Student: A histidine stands out on this target, touched by two of the binder's helices. The target is the cellobiose-specific IIA component of a bacterial PTS system: MEEENYTVAFQLITSAGTARSSALMAIEAAREFDFVGAENNMKEASEAICEAHRIQTEMLQQEAAGKPIVLNIILVHAQDHLTMAIETTKNAEEFIHIYKMLKKVTDKLGIENIVED

The starting design, a 73-residue minibinder, is: SGISFFLLRMISRSLDYLLDPKEKGNDDDEDFTKKMIDVLEILIERLDKENKDDPEIQEIVEEAKRLLKEVKQ

Modelled complex:
Amino acid sequence: MEEENYTVAFQLITSAGTARSSALMAIEAAREFDFVGAENNMKEASEAICEAHRIQTEMLQQEAAGKPIVLNIILVHAQDHLTMAIETTKNAEEFIHIYKMLKKVTDKLGIENIVED
Amino acid sequence: SGISFFLLRMISRSLDYLLDPKEKGNDDDEDFTKKMIDVLEILIERLDKENKDDPEIQEIVEEAKRLLKEVKQ
């Protein structure tokens, strides 16, 4: 017995999971100084976050139209996943910036990647 | 109520999304943005009226109104 709100909750979790996975892959690419790969993964993360907001807005529209949202534990949990995905994406942007600066420094010093100890 | 706080959490996240140009990317859908703003405005107004005697909710509603004004310029 699948309720409509359970379907929305799983869709939100899936979109959030895609965004977080893409953001983590962007960090990994940037660590290897693959900034094209990092940018492509960040674009995928941004698109998944946008999709999550589209799903959420449809739910909010139903509430605004007088069709009450039936709260369930999975829908509440989905909000945590979306928060984590958004924060991971923000952190990934900062890591990419840092790795770009590191690349410039190591190029000027004539040394290879020093991120690895 | 529990549902009021849940809605306000989602409203706040949506407002933060609208205020962060980096999260919108290059494919800005103006129709979706307008729909999002319209829905948020309706819900904020309703939550304000329905919870006038709840100071904790009123504090959150006032912050949401401030952010909505910033989104709308």

Tutor: That is the target's His53. Every structure and binding effect here is computed, and none is measured. All edits are in the binder; three-letter names mean target residues unless I say otherwise.

Student: Good or bad for predicted binding: serine 14 to glutamine with glutamate 63 to alanine?

Tutor: Bad. Serine in the first helix hydrogen-bonds to Gln56. Glutamine also reaches His53 and Thr57, but binder positions 9 and 10 lose packing against Gln79, perhaps displaced by its bulk. Binder position 63 makes no lasting contact. The start remains the current lead.

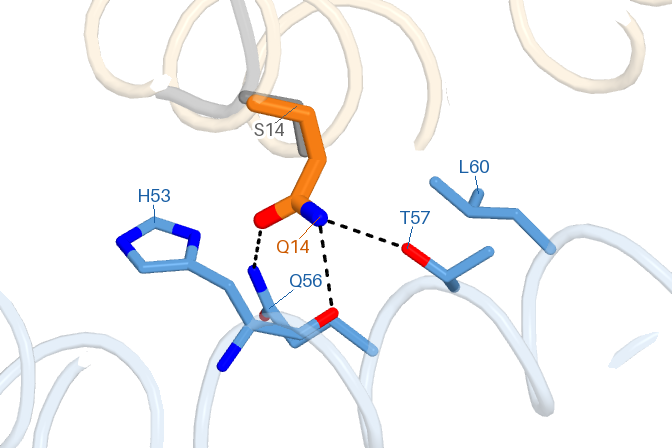
Serine 14 to glutamine near His53, Gln56 and Thr57, with old side chains gray, new ones orange and target residues blue. Only one of the repeated predictions is pictured each time, with dashes for its possible hydrogen bonds; the discussion ignores those that don't recur across predictions.

Student: Is predicted binding preserved with methionine 10 to lysine and tyrosine 17 to alanine?

Tutor: No, it's greatly reduced. Methionine lies against Gln56, Met59, Leu60 and Gln79, and tyrosine covers Ile49, Cys50 and His53. The variant has no reliable placement. Burying a charge and removing a ring could each be costly.

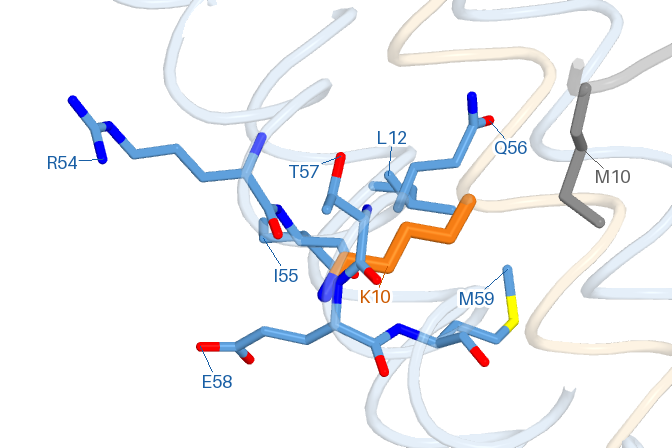
Methionine 10 to lysine, overlaid on the earlier pose, near Gln56 and Met59.

Student: With glycine 25 to glutamine and aspartate 29 to tryptophan, would predicted binding suffer?

Tutor: Yes. Aspartate's salt bridge to Arg54 disappears, and neither new loop residue holds onto the target. Hydrogen bonds from the first helix to Gln56 go too.

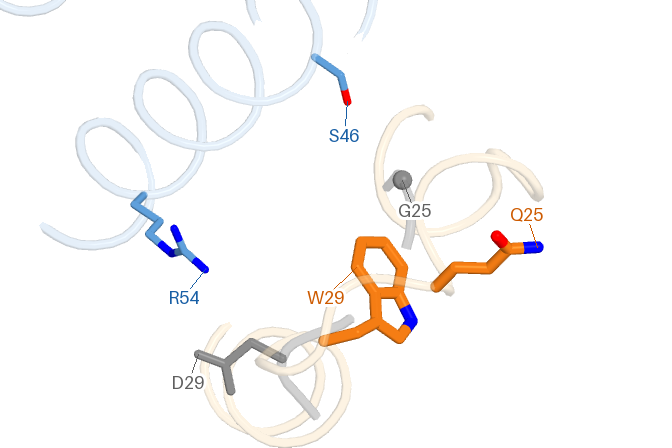
Glycine 25 to glutamine and aspartate 29 to tryptophan, with Ser46 and Arg54.

Student: Good or bad: arginine 9 to aspartate with arginine 13 to methionine?

Tutor: Neither, in the prediction. Position 9 loses its salt bridge to Asp80, and position 13 its hydrogen bonds to Gln79 and Thr83. Methionine still packs against Gln79, Leu82 and Ile86, so those polar links seem dispensable here. Neither edit is kept.

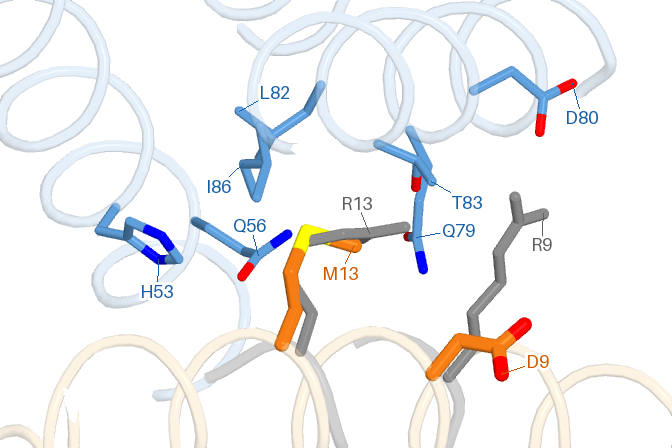
Arginine 9 to aspartate and arginine 13 to methionine, near Gln79, Asp80 and Ile86.

Student: Does binding hold up with phenylalanine 6 to tyrosine and arginine 9 to tyrosine?

Tutor: No, it's predicted to fall. The ring at 6 keeps Leu71 and Val76 but loses Leu75 and Gln79; a hydroxyl may suit this greasy patch poorly. Position 9 trades Gln79 and Asp80 for a hydrogen bond to Thr83.

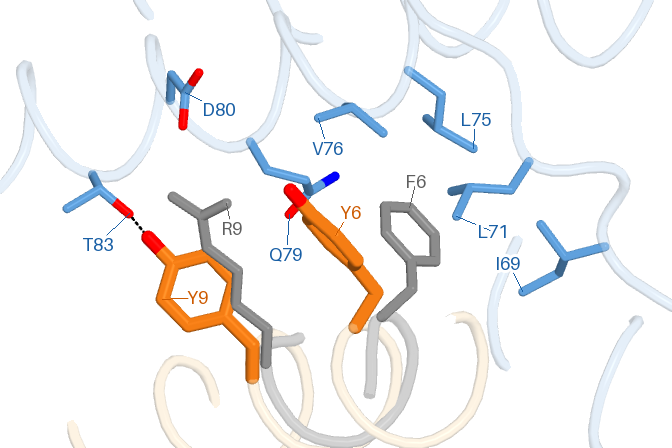
Phenylalanine 6 and arginine 9, each to tyrosine, near Leu71, Val76 and Thr83.

Student: Would tyrosine 17 to tryptophan with methionine 36 to isoleucine hurt binding?

Tutor: Yes, it's expected to suffer. The larger ring keeps Cys50 and His53 but loses Ile49, while position 36, in the second helix, moves from His53 to Thr57. Both remain hydrophobic, so shape probably matters.

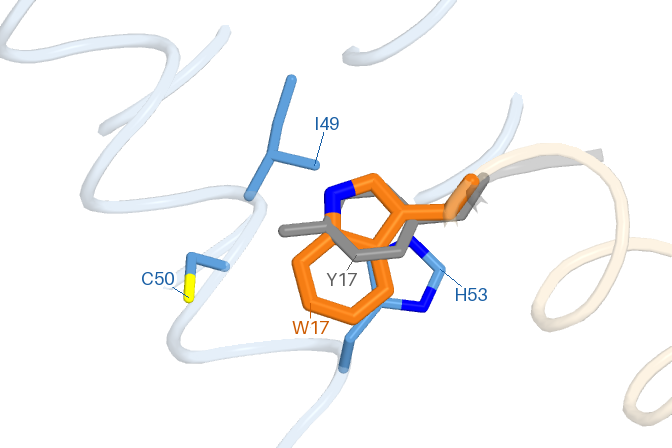
Tyrosine 17 to tryptophan beside Ile49, Cys50 and His53.

Student: Good or bad: glutamate 23 to glutamine with arginine 46 to phenylalanine?

Tutor: Bad, as modelled. Arginine forms a salt bridge with the target's Glu63 and hydrogen-bonds to its backbone; phenylalanine can do neither. Position 23 loses only a glancing touch on Ser46 and Ile49.

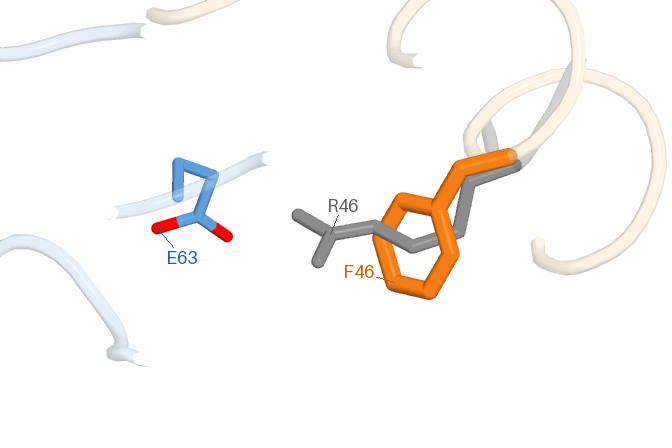
Arginine 46 to phenylalanine beside the target's Glu63.

Student: Is binding preserved with leucine 7 to phenylalanine and methionine 10 to glutamine?

Tutor: No, the predicted drop is large. Phenylalanine adds Leu60 and Ile69 to leucine's contact with Glu63, but glutamine loses Met59 and the backbone hydrogen bond to Gln56. A polar amide may sit badly in methionine's place.

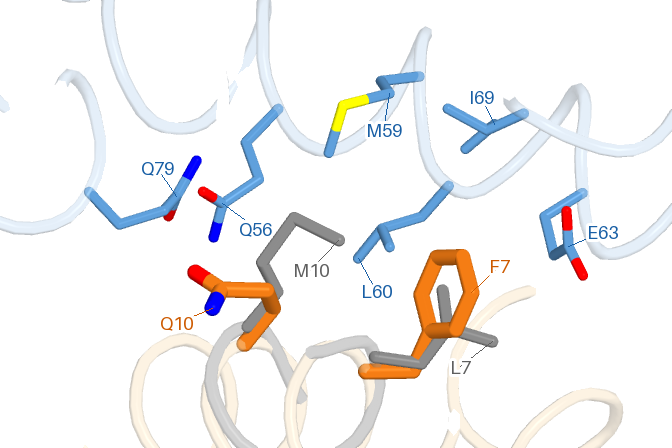
Leucine 7 to phenylalanine and methionine 10 to glutamine, near Gln56, Met59 and Leu60.

Student: Would binding suffer with phenylalanine 6 to tyrosine and leucine 7 to methionine?

Tutor: Yes, severely, by prediction. Tyrosine keeps the ring's contacts and hydrogen-bonds to Leu75's backbone, while methionine adds Leu60. The binder's arginines 9 and 13 loosen their hold on Gln79, but that hardly explains so large a drop.

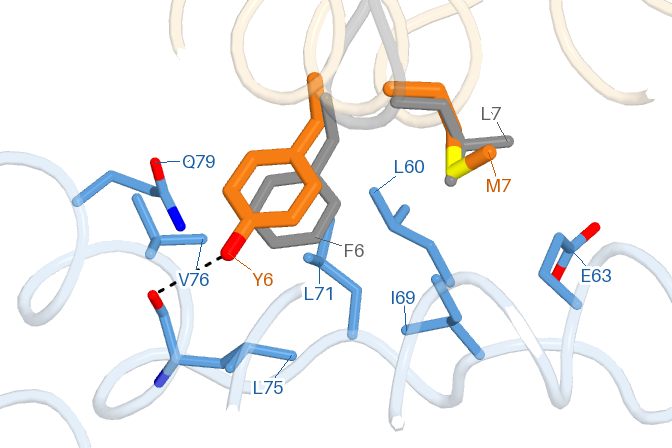
Phenylalanine 6 to tyrosine and leucine 7 to methionine, near Leu60, Leu75 and Gln79.

Student: Good or bad: arginine 13 to threonine with lysine 35 to aspartate?

Tutor: Good, in the prediction, and this candidate becomes the current lead. Threonine gives up Gln79, Leu82, Thr83 and Ile86 and hydrogen-bonds to Gln56. Position 35 loses its hydrogen bond to Gln61. A short polar residue may fit better at 13, but neither edit is tested alone.

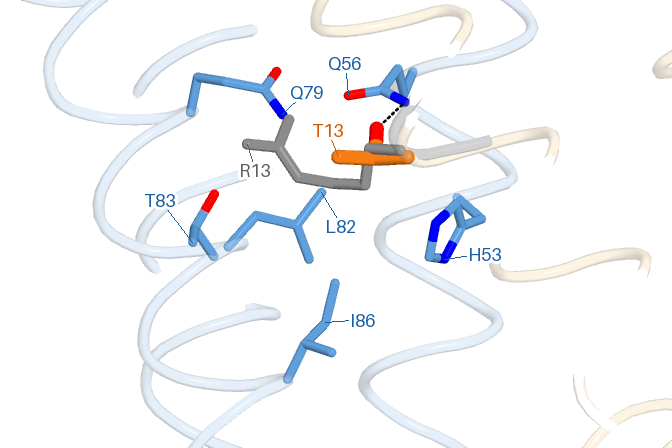
Arginine 13 to threonine near Gln56, Gln79 and Thr83.

Student: Is binding preserved with phenylalanine 32 to tryptophan and isoleucine 42 to valine?

Tutor: No, it's predicted to weaken. Tryptophan keeps Arg54 but exchanges His53 and Thr57 for Cys50, possibly because it is too broad for this spot. Position 42 only grazes Ala64 either way.

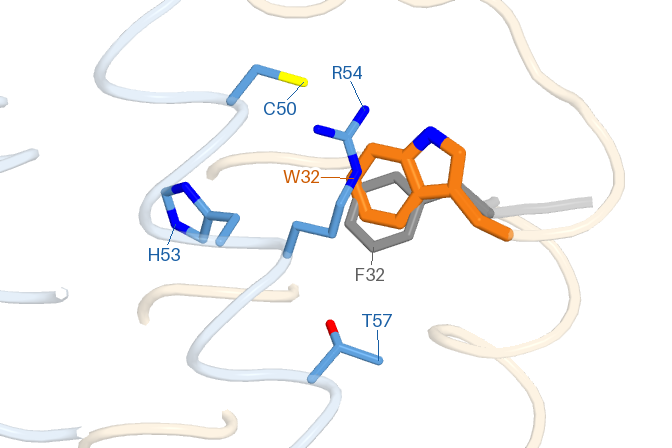
Phenylalanine 32 to tryptophan among Cys50, His53, Arg54 and Thr57.

Student: Would aspartate 35 to glutamate with isoleucine 57 to valine cost any binding?

Tutor: No, it's expected to hold steady. Either acid just brushes Gln61, and binder position 57, in the third helix, stays off the interface. The binder's threonine 13 loses its bond to Gln56 without evident cost. The current lead stays.

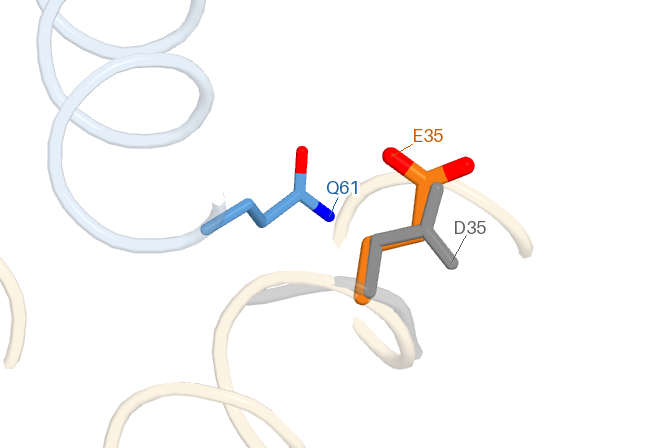
Aspartate 35 to glutamate beside Gln61.

Student: Good or bad: leucine 43 to glutamate with arginine 46 to leucine?

Tutor: Bad for predicted binding. Glutamate keeps leucine's packing on Leu60, Glu63 and Ala64 and bonds to Ala64's backbone, but brings negative charge close to Glu63. The arginine that paired with that acid is also gone, probably compounding the repulsion.

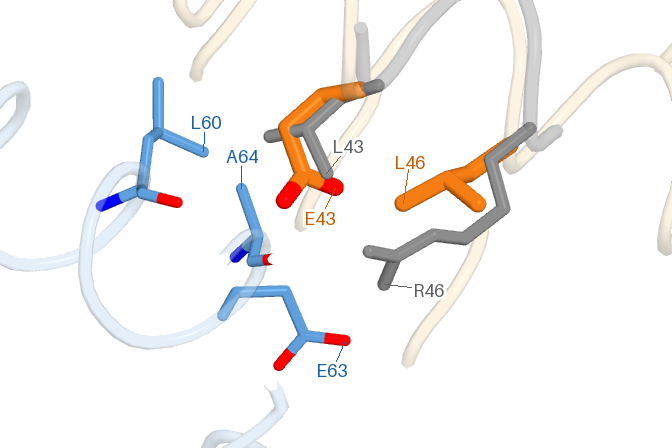
Leucine 43 to glutamate and arginine 46 to leucine, near Leu60, Glu63 and Ala64.

Student: Does binding survive isoleucine 3 to methionine with serine 14 to asparagine?

Tutor: It's reduced in the model. Methionine adds Leu71 to its Ile69 contact, and asparagine bonds to His53 as well as Gln56. However, binder positions 10 and 13 lose their bonds to Gln56, which again hints at crowding around 14.

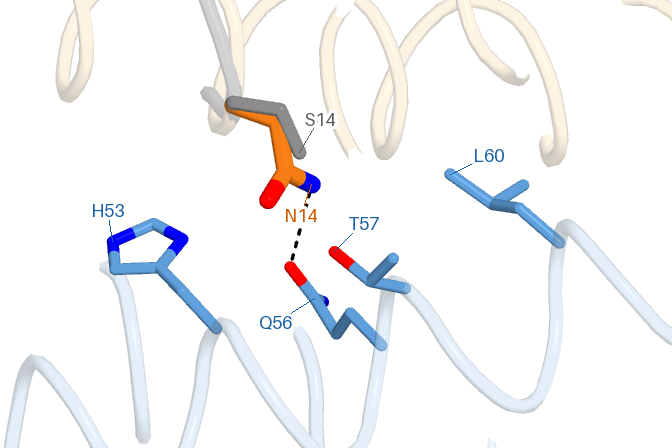
Serine 14 to asparagine near His53 and Gln56.

Student: With methionine 10 to valine and serine 14 to phenylalanine, would binding suffer?

Tutor: Yes, as computed. Valine falls short of Gln79, and both positions lose their hydrogen bonds to Gln56. Phenylalanine's new packing on His53, Thr57 and Leu60 apparently doesn't compensate.

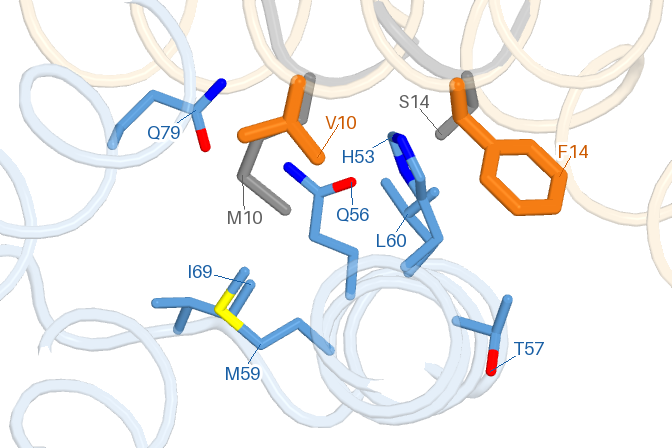
Methionine 10 to valine and serine 14 to phenylalanine, near His53, Gln56 and Leu60.

Student: Good or bad: tyrosine 17 to valine with leucine 40 to asparagine?

Tutor: Very bad, by prediction. Valine retains His53 but loses Ile49 and Cys50. Position 40 scarcely meets Leu60 before or after, though asparagine could destabilize the binder's second helix, so the blame may be shared.

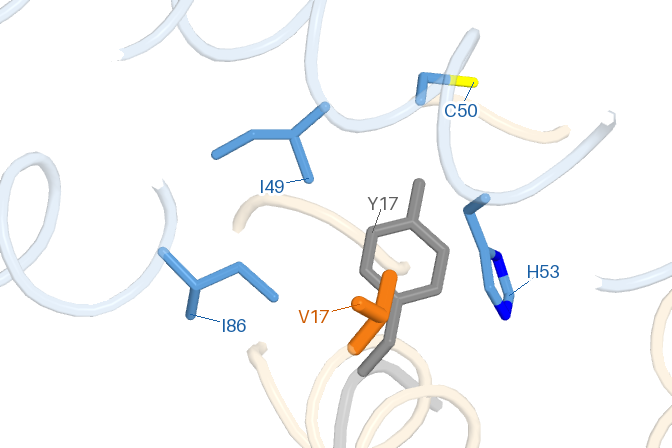
Tyrosine 17 to valine near Ile49, Cys50 and His53.

Student: Is binding preserved with methionine 10 to isoleucine and serine 14 to glycine?

Tutor: No, it's expected to decline. Isoleucine keeps Gln56 and Leu60 but misses Met59 and Gln79. Glycine has no hydroxyl to offer Gln56 and tends to loosen helices, so merely being small at 14 may not suffice.

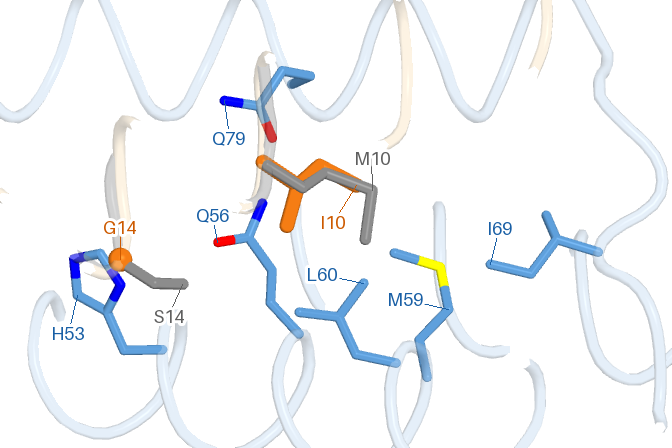
Methionine 10 to isoleucine and serine 14 to glycine, near Gln56, Met59 and Gln79.

Student: Would binding suffer with proline 21 to leucine and phenylalanine 32 to leucine?

Tutor: No, predicted binding actually improves, making this candidate the current lead. Leucine 32 keeps Arg54 and Thr57 and leaves His53, which the binder's methionine 36 now touches. Position 21 makes no lasting contact, but replacing proline may reshape that helix end, where the binder's lysine 24 gains a salt bridge to Glu93. Either edit could be responsible.

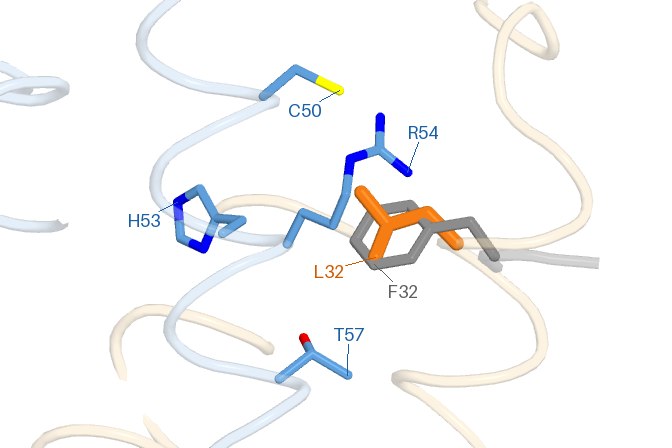
Phenylalanine 32 to leucine near His53, Arg54 and Thr57.

Student: Good or bad: arginine 9 to aspartate with arginine 46 to phenylalanine?

Tutor: Bad, the model says. Position 9 loses Asp80 and Thr83 and nearly leaves Gln79, while 46 loses Glu63. Aspartate 9 is tolerated in an earlier pairing, whereas every candidate lacking arginine 46 fares worse, so I suspect 46 more.

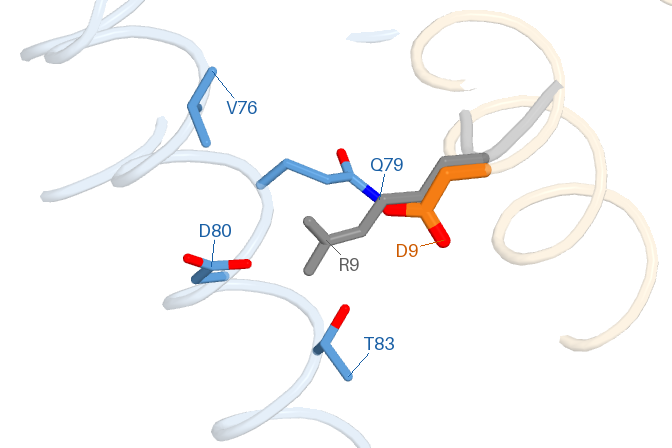
Arginine 9 to aspartate near Gln79, Asp80 and Thr83.

Student: Which design is best overall?

Tutor: The one carrying threonine 13, leucine 21, leucine 32 and aspartate 35. It has a confidently modelled interface and is predicted to bind better than the start: SGISFFLLRMISTSLDYLLDLKEKGNDDDEDLTKDMIDVLEILIERLDKENKDDPEIQEIVEEAKRLLKEVKQ

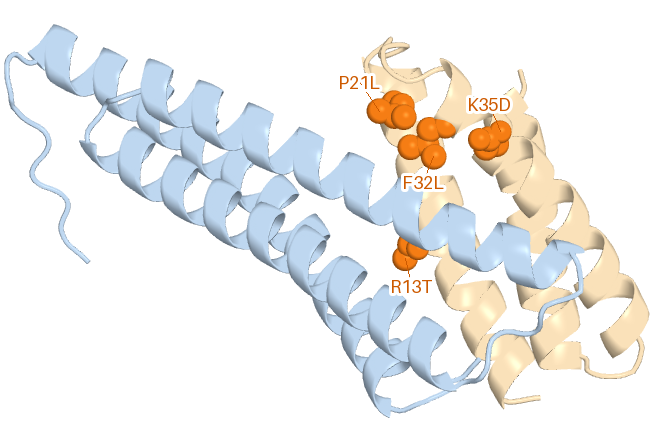
The final complex, target pale blue and binder pale orange, with changed side chains as orange spheres.

Student: So what does this target want from a binder?

Tutor: Since the edits come in pairs, single-position preferences are inferences. Along the first helix, the predictions favor phenylalanine 6 on Leu71, Leu75 and Val76, leucine 7 beside it, methionine 10 spanning Gln56, Leu60 and Gln79, and tyrosine 17 over Ile49, Cys50 and His53. Short hydroxyl side chains at 13 and 14 suit Gln56.

Along the second helix, they favor moderately sized hydrophobic residues at 32, 36 and 43, facing the stretch from His53 to Ala64. Opposite charges complete the fit: aspartate 29 with Arg54, arginine 46 with Glu63, and perhaps lysine 24 with Glu93.

They disfavor polar or branched replacements at 10, bulk at 14, small residues at 17, tyrosine at 6, tryptophan at 17 or 32, and an acid near the target's Glu63.